# Nanobody mutations against an Arcicella LytTr DNA-binding domain-containing protein

Target sequence: MENKLSPIKFLTVNYRKKIRIPMENIIMLEASGNYTIFHIRNQKKHLYAKCINTFEEPLRSEGFLRVHRGYIINPDYMVDYDEGSSLISMKYDLKVVVSRRKKVNLRTEVF

Starting nanobody (numbered sequentially along the chain): EVQLVESGGGLVQAGGSLRLSCVASGIIVKYHGMAWYRQPPGNERDWVATIGNSATNYADSVKGRFTVSRDNAKNTLYLQMNSLEPEDTATYYCWDLQTFIWGQGTLVTVSS

Here is the predicted structure of the unmutated complex.
Amino acid sequence: MENKLSPIKFLTVNYRKKIRIPMENIIMLEASGNYTIFHIRNQKKHLYAKCINTFEEPLRSEGFLRVHRGYIINPDYMVDYDEGSSLISMKYDLKVVVSRRKKVNLRTEVF
Amino acid sequence: EVQLVESGGGLVQAGGSLRLSCVASGIIVKYHGMAWYRQPPGNERDWVATIGNSATNYADSVKGRFTVSRDNAKNTLYLQMNSLEPEDTATYYCWDLQTFIWGQGTLVTVSS
């Protein structure tokens, strides 16, 4: 549940257990089989038994970007993009690959 | 069609300041993660800064001297460059994270 007057936006990961993560602390999401790994600032990785696709739409509305079938990134933590290797470097030495198909889809989005 | 057009480059003395502009069309700058890069003569393109939704990140070499900002009314990304050094001489490019489109660049020359 989100208070519209609150400056902090949360992603609800588990409604029954009321697990919520401040979106500003999420560096990126990484798919791992049937699990999603959450890379969170100043915390160990969190693993949740939900497909990464489940999180795409709520995070997209807050500016997160699906750059690969296995990765959703927060641009607030992006440092570099190397076009030759198709790698995005994130803060804290994390790296993600940008898929060729996602580059094409991102180019056609005009919002 | 997405287009990014940089301007504001020129010749400046060391210690001086310049403000670069990147005017966008085909996207709304307010909603895009964007970055500035630079390519020194004869070298590869280097990352300078990235502006996200609520945070801005800078390369160590420009931290404290350069500032990125948006002017949403003009659909423009800015790079304010202060305390310029000869090592800042490069062609500067803006880049849109969502579309992966580059601008054509604007040349900055810093003389000693």

All structures and binding outcomes described here are computed predictions rather than measurements.

1. Glycine in place of Asn53 (CDR2), with methionine in place of Leu97 (CDR3), is predicted to impair binding. Met97 meets the same hydrophobic target residues as leucine: Leu65, Pro75 and Met78. Gly53 keeps a backbone hydrogen bond to target Asp76 but loses asparagine's bond to the Glu62 backbone. The nanobody also shifts, and either mutation could be responsible. The starting design remains the parent sequence.

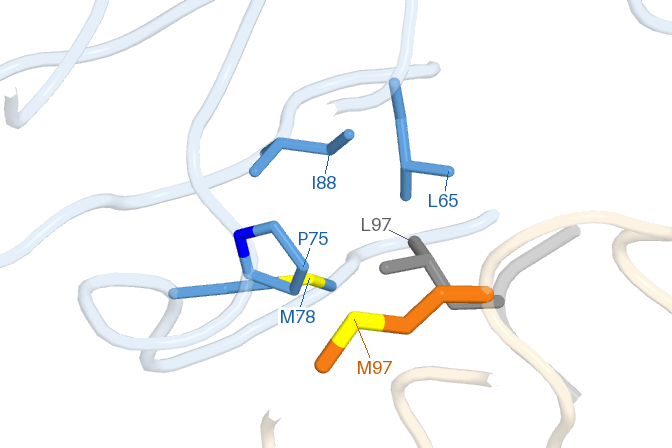
Methionine (orange, new) in place of Leu97 (gray, old), with target Leu65, Pro75 and Met78 in blue. In every panel, a dashed line is a polar contact in that particular model; only those that persist from model to model count as bonds in the text.

2. The calculation disfavors asparagine in place of Thr99 with leucine in place of Phe100, both in CDR3. Thr99 rests against target Arg107 and bonds to it through its own backbone, whereas Asn99 finds no lasting partner. Phe100 lies among target Tyr81, Val98, Lys103 and Leu106. In a shifted pose, the smaller leucine reaches only Tyr81 and Lys102.

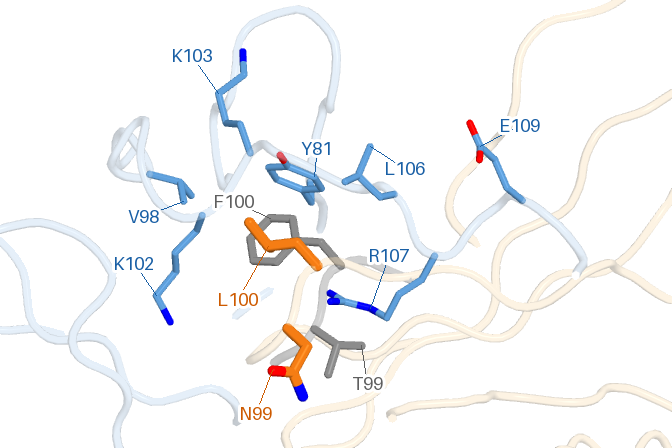
Leucine in place of Phe100 and asparagine in place of Thr99, with target Tyr81, Leu106 and Arg107.

3. Aspartate in place of Asn57 (CDR2) and proline in place of Leu97 are predicted to be very harmful. No reliable complex emerges. Aspartate cannot replace asparagine as a hydrogen-bond donor to the target backbone at Asp76 and Met78, and proline restricts the CDR3 backbone, so either could be the cause.

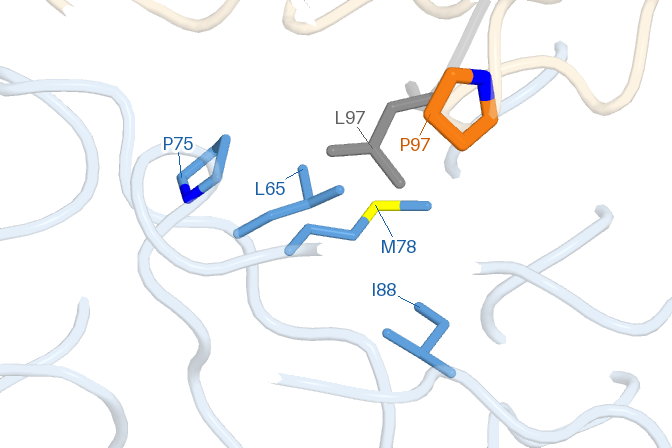
Proline in place of Leu97, overlaid on the parent pose, with target Leu65, Pro75 and Met78.

4. Phenylalanine in place of Asn53, with asparagine in place of Gln98 (CDR3), is predicted to improve binding greatly. Phe53 gives up the hydrogen bond to target Glu62 and lies against Gly63 and Pro75, still bonding to Asp76 through its backbone. Glycine and proline offer a plausible seat for a flat ring. Asn98 touches target Leu65 as glutamine did, and binder Asn57 loses its bond to target Lys91. Although neither mutation is tested alone, the pair enters the parent sequence.

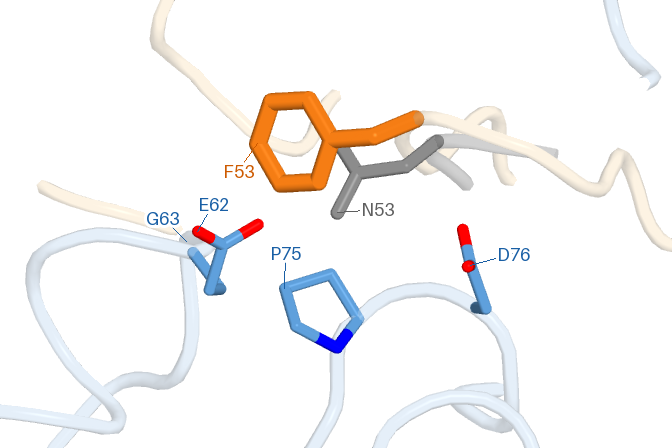
Phenylalanine in place of Asn53, with target Glu62, Gly63, Pro75 and Asp76.

5. Isoleucine in place of Leu97 and methionine in place of Phe100 are strongly disfavored by the calculation. The variant has no dependable pose. In the parent sequence, both positions cover hydrophobic target surface, which for Phe100 now includes Ile88. The replacements are also nonpolar, suggesting that shape matters at one or both sites.

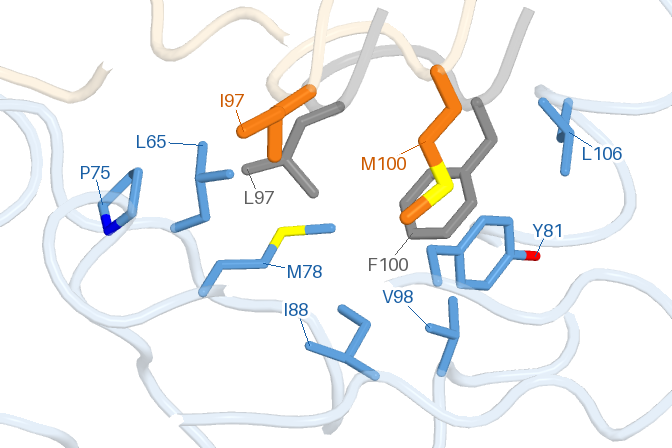
Methionine in place of Phe100 and isoleucine in place of Leu97, with target Leu65, Met78, Tyr81 and Ile88.

6. With serine in place of Leu97 and leucine in place of Ile101 (CDR3), predicted binding is greatly impaired. The small, polar serine keeps target Met78 but leaves Leu65 and Pro75, the likelier source of harm. Leu101 reaches target Arg107, where isoleucine had no stable contact. Binder Thr50 loses the parent's hydrogen bond to the target Val79 backbone.

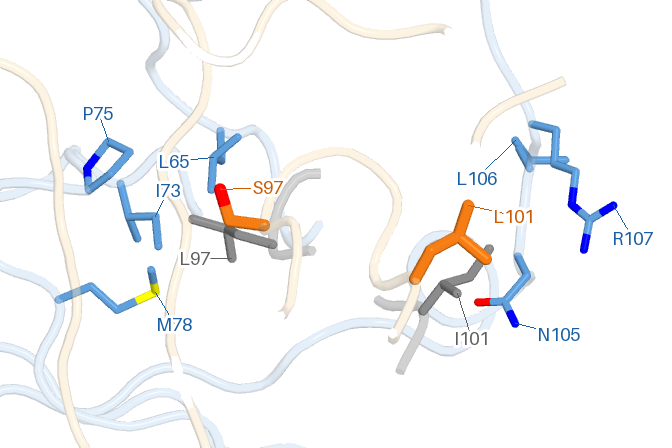
Serine in place of Leu97 and leucine in place of Ile101, with target Leu65, Met78 and Arg107.

7. Arginine in place of Phe53 and glycine in place of Ala55 (CDR2) are predicted to be very harmful. Arg53 bonds to the target Ser61 backbone and leans on Glu62, abandoning Gly63 and Pro75. Gly55 retains its backbone bond to target Asp76 but has no methyl group to set against it. The new polar contact apparently does not make up for the lost packing.

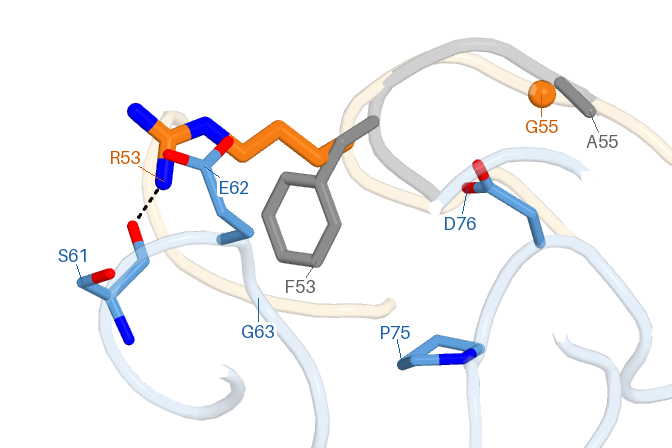
Arginine in place of Phe53 and glycine in place of Ala55, with target Ser61, Glu62, Pro75 and Asp76.

8. The calculation strongly disfavors arginine in place of Gly52 (CDR2) with leucine in place of Trp95 (CDR3). It finds no convincing binding mode. Gly52 only grazes target Pro75 and Asp76, but there may be little room there for arginine. Leucine also lacks the broad ring that Trp95 lays against target Met78 and Tyr81.

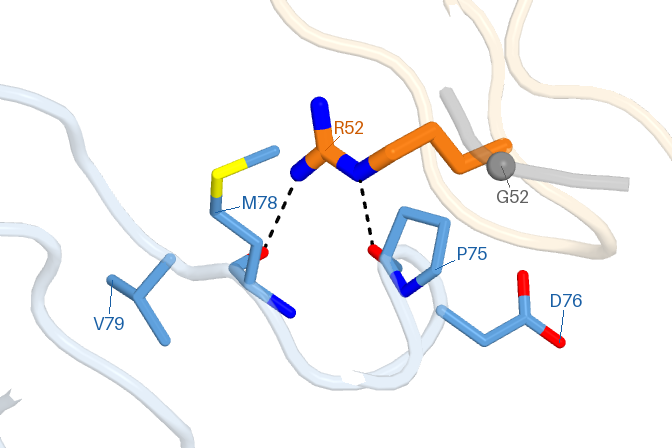
Arginine in place of Gly52, with target Pro75, Asp76, Met78 and Val79.

9. Valine in place of Thr99, with isoleucine in place of Phe100, is predicted to impair binding severely. The pose is too uncertain to assign contacts. Thr99 has no persistent target partner in this parent sequence, so suspicion falls on losing the Phe100 ring, though adjacent beta-branched residues could also alter the loop.

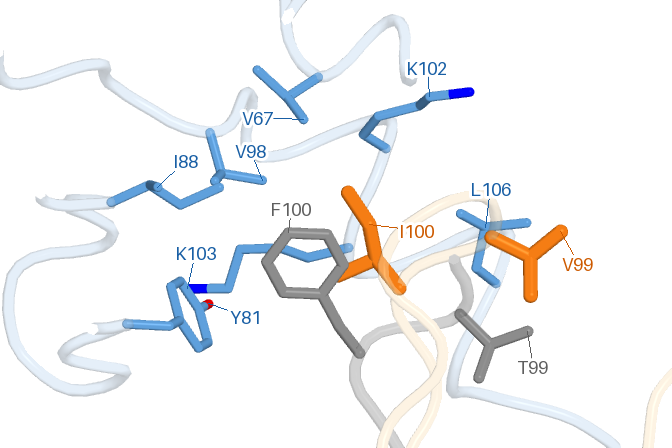
Isoleucine in place of Phe100 and valine in place of Thr99, with target Tyr81, Ile88, Val98 and Leu106.

10. Glutamine in place of Asn98, a reversion, and leucine in place of Phe100 are together strongly disfavored by the calculation. Position 98 touches target Leu65 either way. Leu100 meets target Lys103 and Leu106 but misses the strand residues Tyr81, Ile88 and Val98, suggesting that it fills this site poorly.

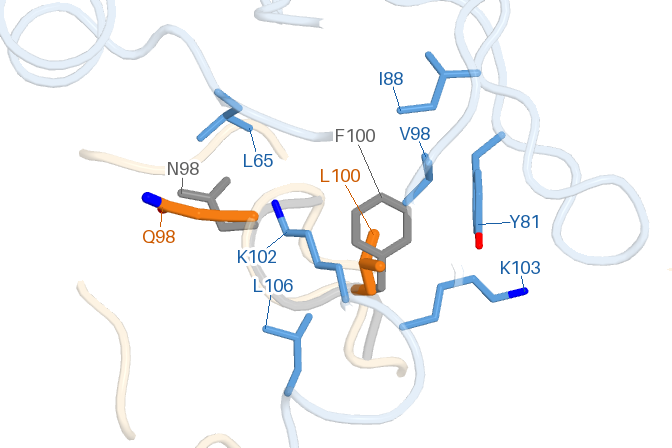
Leucine in place of Phe100 and glutamine in place of Asn98, with target Leu65, Tyr81, Ile88 and Leu106.

11. Histidine in place of Ser54 (CDR2) and leucine in place of Ile101 are predicted to be helpful. Like serine, His54 bonds to target Asp76 through both backbone and side chain. Leu101 adds packing against target Arg107, whose long side chain offers nonpolar surface, and binder Ile27 now meets target Val110. The contributions cannot be separated, but Leu101's presence here points further to Ser97 as the problem in variant 6. Both mutations join the parent sequence.

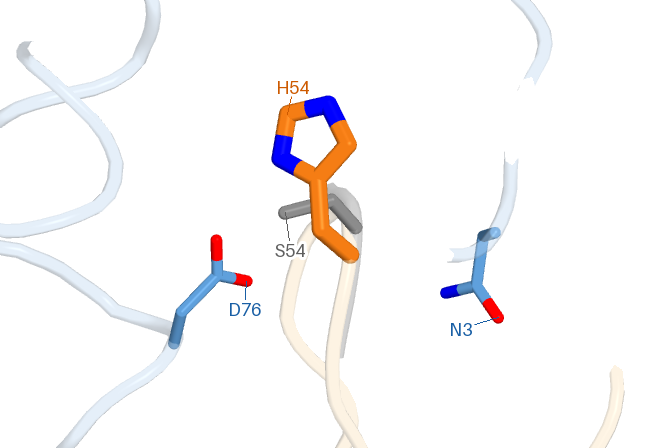
Histidine in place of Ser54, with target Asn3 and Asp76.

12. Asparagine in place of Thr50 (CDR2), with serine in place of Asn57, is predicted to impair binding greatly. Asn50 keeps threonine's contacts and adds a bond to the target Met78 backbone. Ser57, probably too short, loses the bonds to the target backbone at Asp76 and Met78 and only brushes Met78 and Lys91. Binder Ala55 also loses its bond to target Asp76.

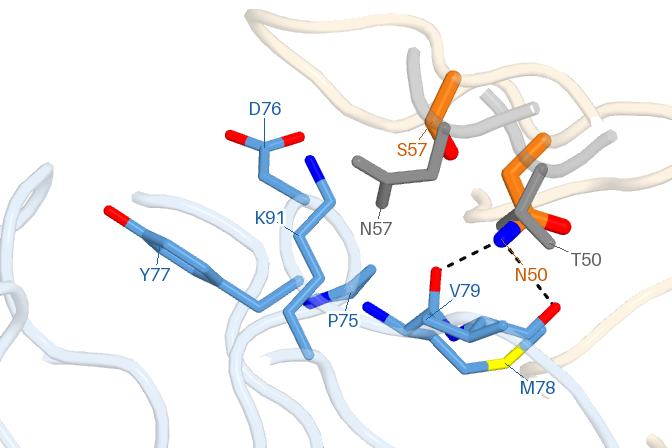
Asparagine in place of Thr50 and serine in place of Asn57, with target Asp76, Met78, Val79 and Lys91.

13. Serine in place of Ile27 (CDR1) and isoleucine in place of Thr50 are predicted to be very harmful. Ser27 lets go of target Val110. Ile50 sits against target Met78 and Val79 but has no hydroxyl to bond to the Val79 backbone. Binder Phe53 and Phe100 also lose target Pro75 and Ile88, respectively, so the damage may be spread out.

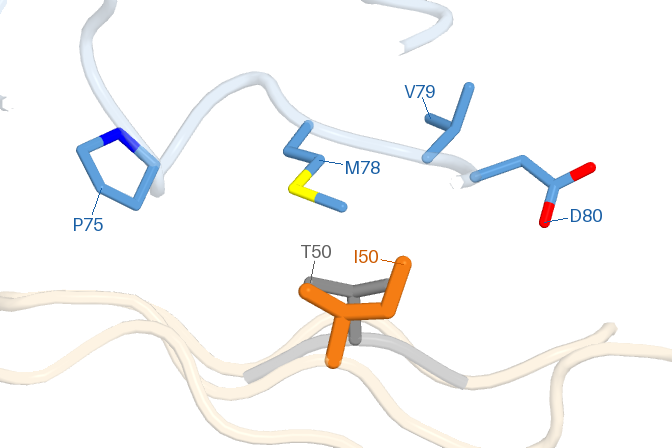
Isoleucine in place of Thr50, with target Pro75, Met78, Val79 and Asp80.

14. The calculation strongly disfavors valine in place of His54 with leucine in place of Phe100. Valine's nonpolar side chain cannot bond to target Asp76, leaving only the backbone bond. Leu100 holds target Tyr81, Lys103 and Leu106 but not Ile88 or Val98. Binder Thr50 also loses target Met78 and Val79.

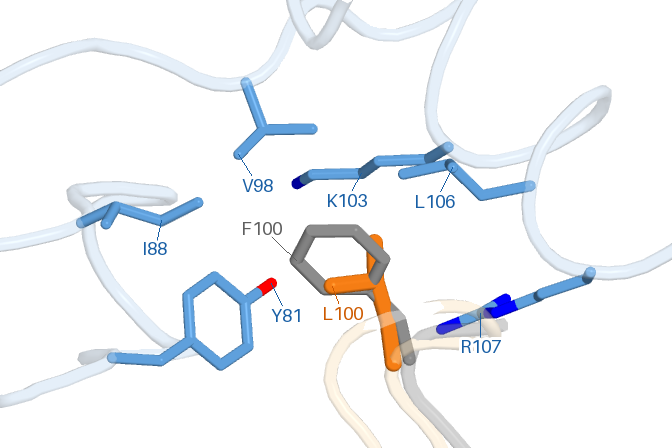
Leucine in place of Phe100, with target Tyr81, Ile88, Val98, Lys103 and Leu106.

15. Phenylalanine in place of Leu97 and leucine in place of Phe100 are predicted to impair binding severely. Phe97 keeps leucine's partners and extends to target Ile73 and Ile88, while Leu100 loses Ile88 and Val98. Binder Trp47, Thr50 and Phe53 all shed contacts. Moving the ring to position 97 seemingly cannot compensate, and may unseat neighboring parts of the interface.

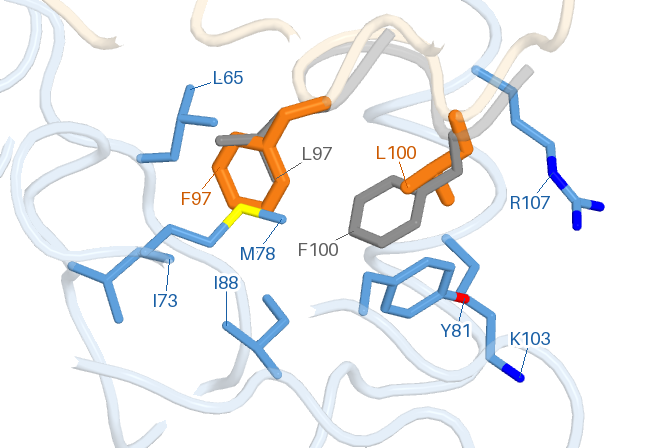
Phenylalanine in place of Leu97 and leucine in place of Phe100, with target Leu65, Ile73, Tyr81 and Ile88.

16. Histidine in place of Trp95, with leucine in place of Phe100, is strongly disfavored by the calculation. No trustworthy complex is obtained. Both original rings contact target Tyr81, and shrinking them together probably removes too much of the nonpolar center of the interface.

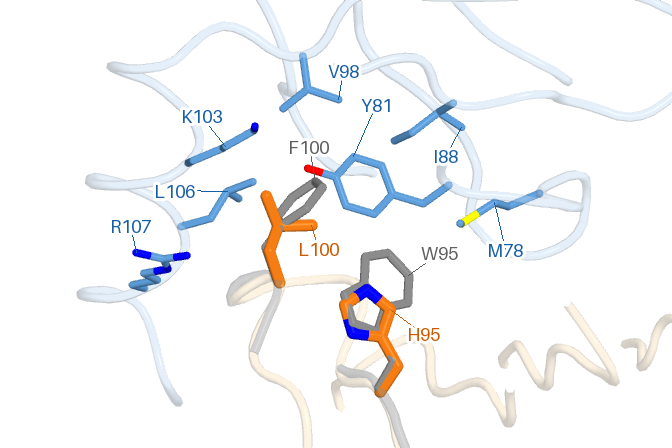
Leucine in place of Phe100 and histidine in place of Trp95, overlaid on the parent pose, with target Met78 and Tyr81.

17. Isoleucine in place of Leu97 and tyrosine in place of Thr99 are predicted to be very harmful. Ile97, which branches closer to the backbone, keeps target Met78 but misses Leu65 and Pro75. Tyr99 lies against target Arg107 without the backbone bond that Thr99 makes in the current parent sequence. Either loss could contribute.

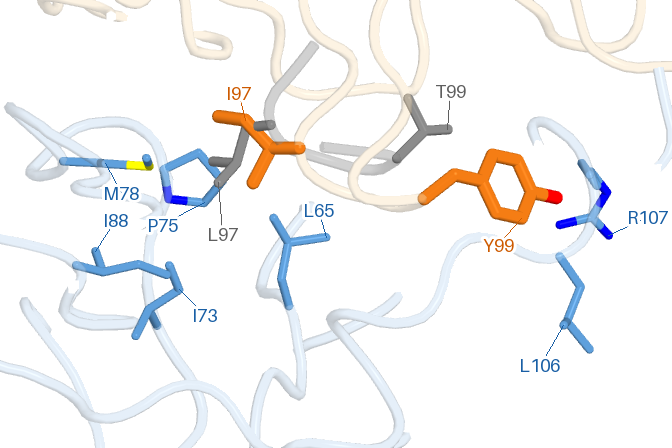
Tyrosine in place of Thr99 and isoleucine in place of Leu97, with target Leu65, Pro75, Met78 and Arg107.

18. The calculation disfavors glutamine in place of Phe53 with tyrosine in place of Ala55. Gln53 loses the packing on target Gly63 and Pro75. Tyr55 spreads over target Glu24, Asp76 and Tyr77 and bonds to Arg41, but gives up alanine's backbone bond to Asp76. The wider footprint apparently does not repay these losses.

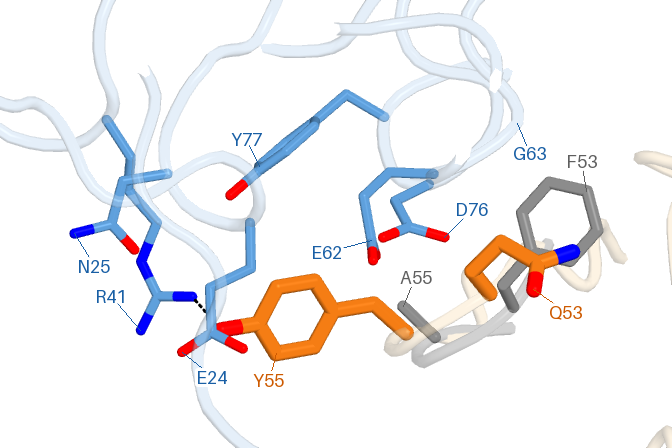
Tyrosine in place of Ala55 and glutamine in place of Phe53, with target Glu24, Arg41, Gly63 and Asp76.

19. With isoleucine in place of Leu97 and glutamine in place of Asn98, predicted binding is greatly impaired. Ile97 holds target Leu65 and Met78 but loses Pro75, while Gln98 still touches Leu65. In CDR2, Thr50 loses target Met78 and Val79, and Ala55 its bond to Asp76. Small CDR3 changes may thus alter how the whole nanobody sits.

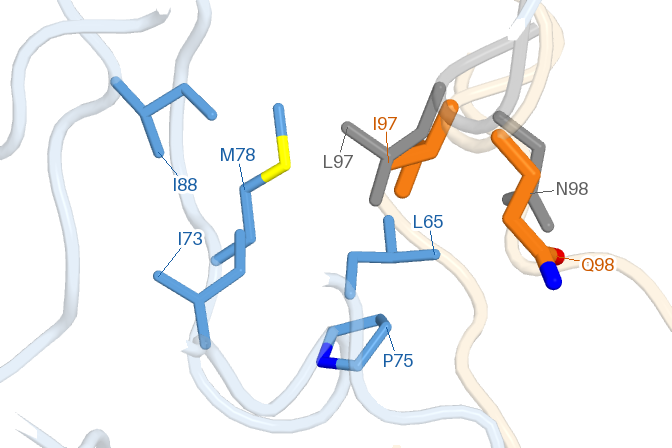
Isoleucine in place of Leu97 and glutamine in place of Asn98, with target Leu65, Pro75 and Met78.

The best design is variant 11, which carries Phe53, His54, Asn98 and Leu101. It has a confidently modelled interface and is strongly favored over the starting nanobody.

Final sequence: EVQLVESGGGLVQAGGSLRLSCVASGIIVKYHGMAWYRQPPGNERDWVATIGFHATNYADSVKGRFTVSRDNAKNTLYLQMNSLEPEDTATYYCWDLNTFLWGQGTLVTVSS

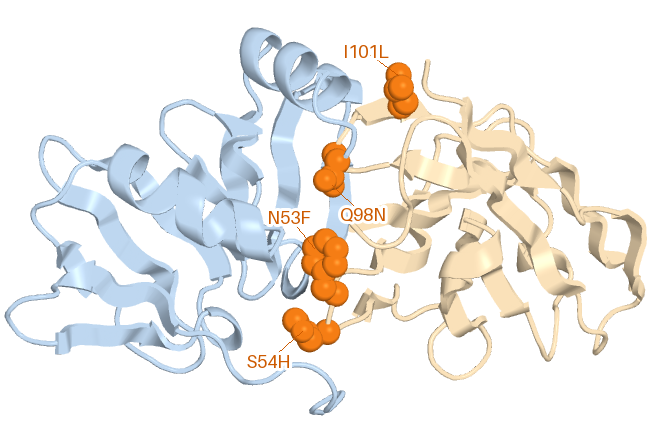
The final complex, with the target pale blue, the nanobody pale orange and side chains that differ from the start as orange spheres.

Against this target, the predictions favor a closely fitted hydrophobic center in CDR3. Binder Trp95 covers target Met78 and Tyr81, Leu97 fits Leu65, Pro75 and Met78, and Phe100 spans Tyr81, Ile88, Val98, Lys103 and Leu106. Nearby, binder Asn98 touches target Leu65, and Thr99 and Leu101 meet Arg107.

In CDR2, the predictions favor an aromatic ring at position 53 over target Gly63 and Pro75, a hydrogen-bonding side chain at 54 for Asp76, and small residues at 52 and 55. Binder Thr50 and Asn57 supply polar groups for the target backbone at Asp76, Met78 and Val79. Framework Tyr37, Trp47 and Trp102, never varied, add hydrogen bonds along target Val79 to Glu83.

The calculation disfavors every variant that replaces Trp95, Leu97 or Phe100, even conservatively, though each also carries a second mutation. It likewise argues against trading established contacts for new ones: a bond from binder Asn57 to target Lys91 appears in many disfavored variants, usually as the bond from binder Thr50 to target Val79 disappears.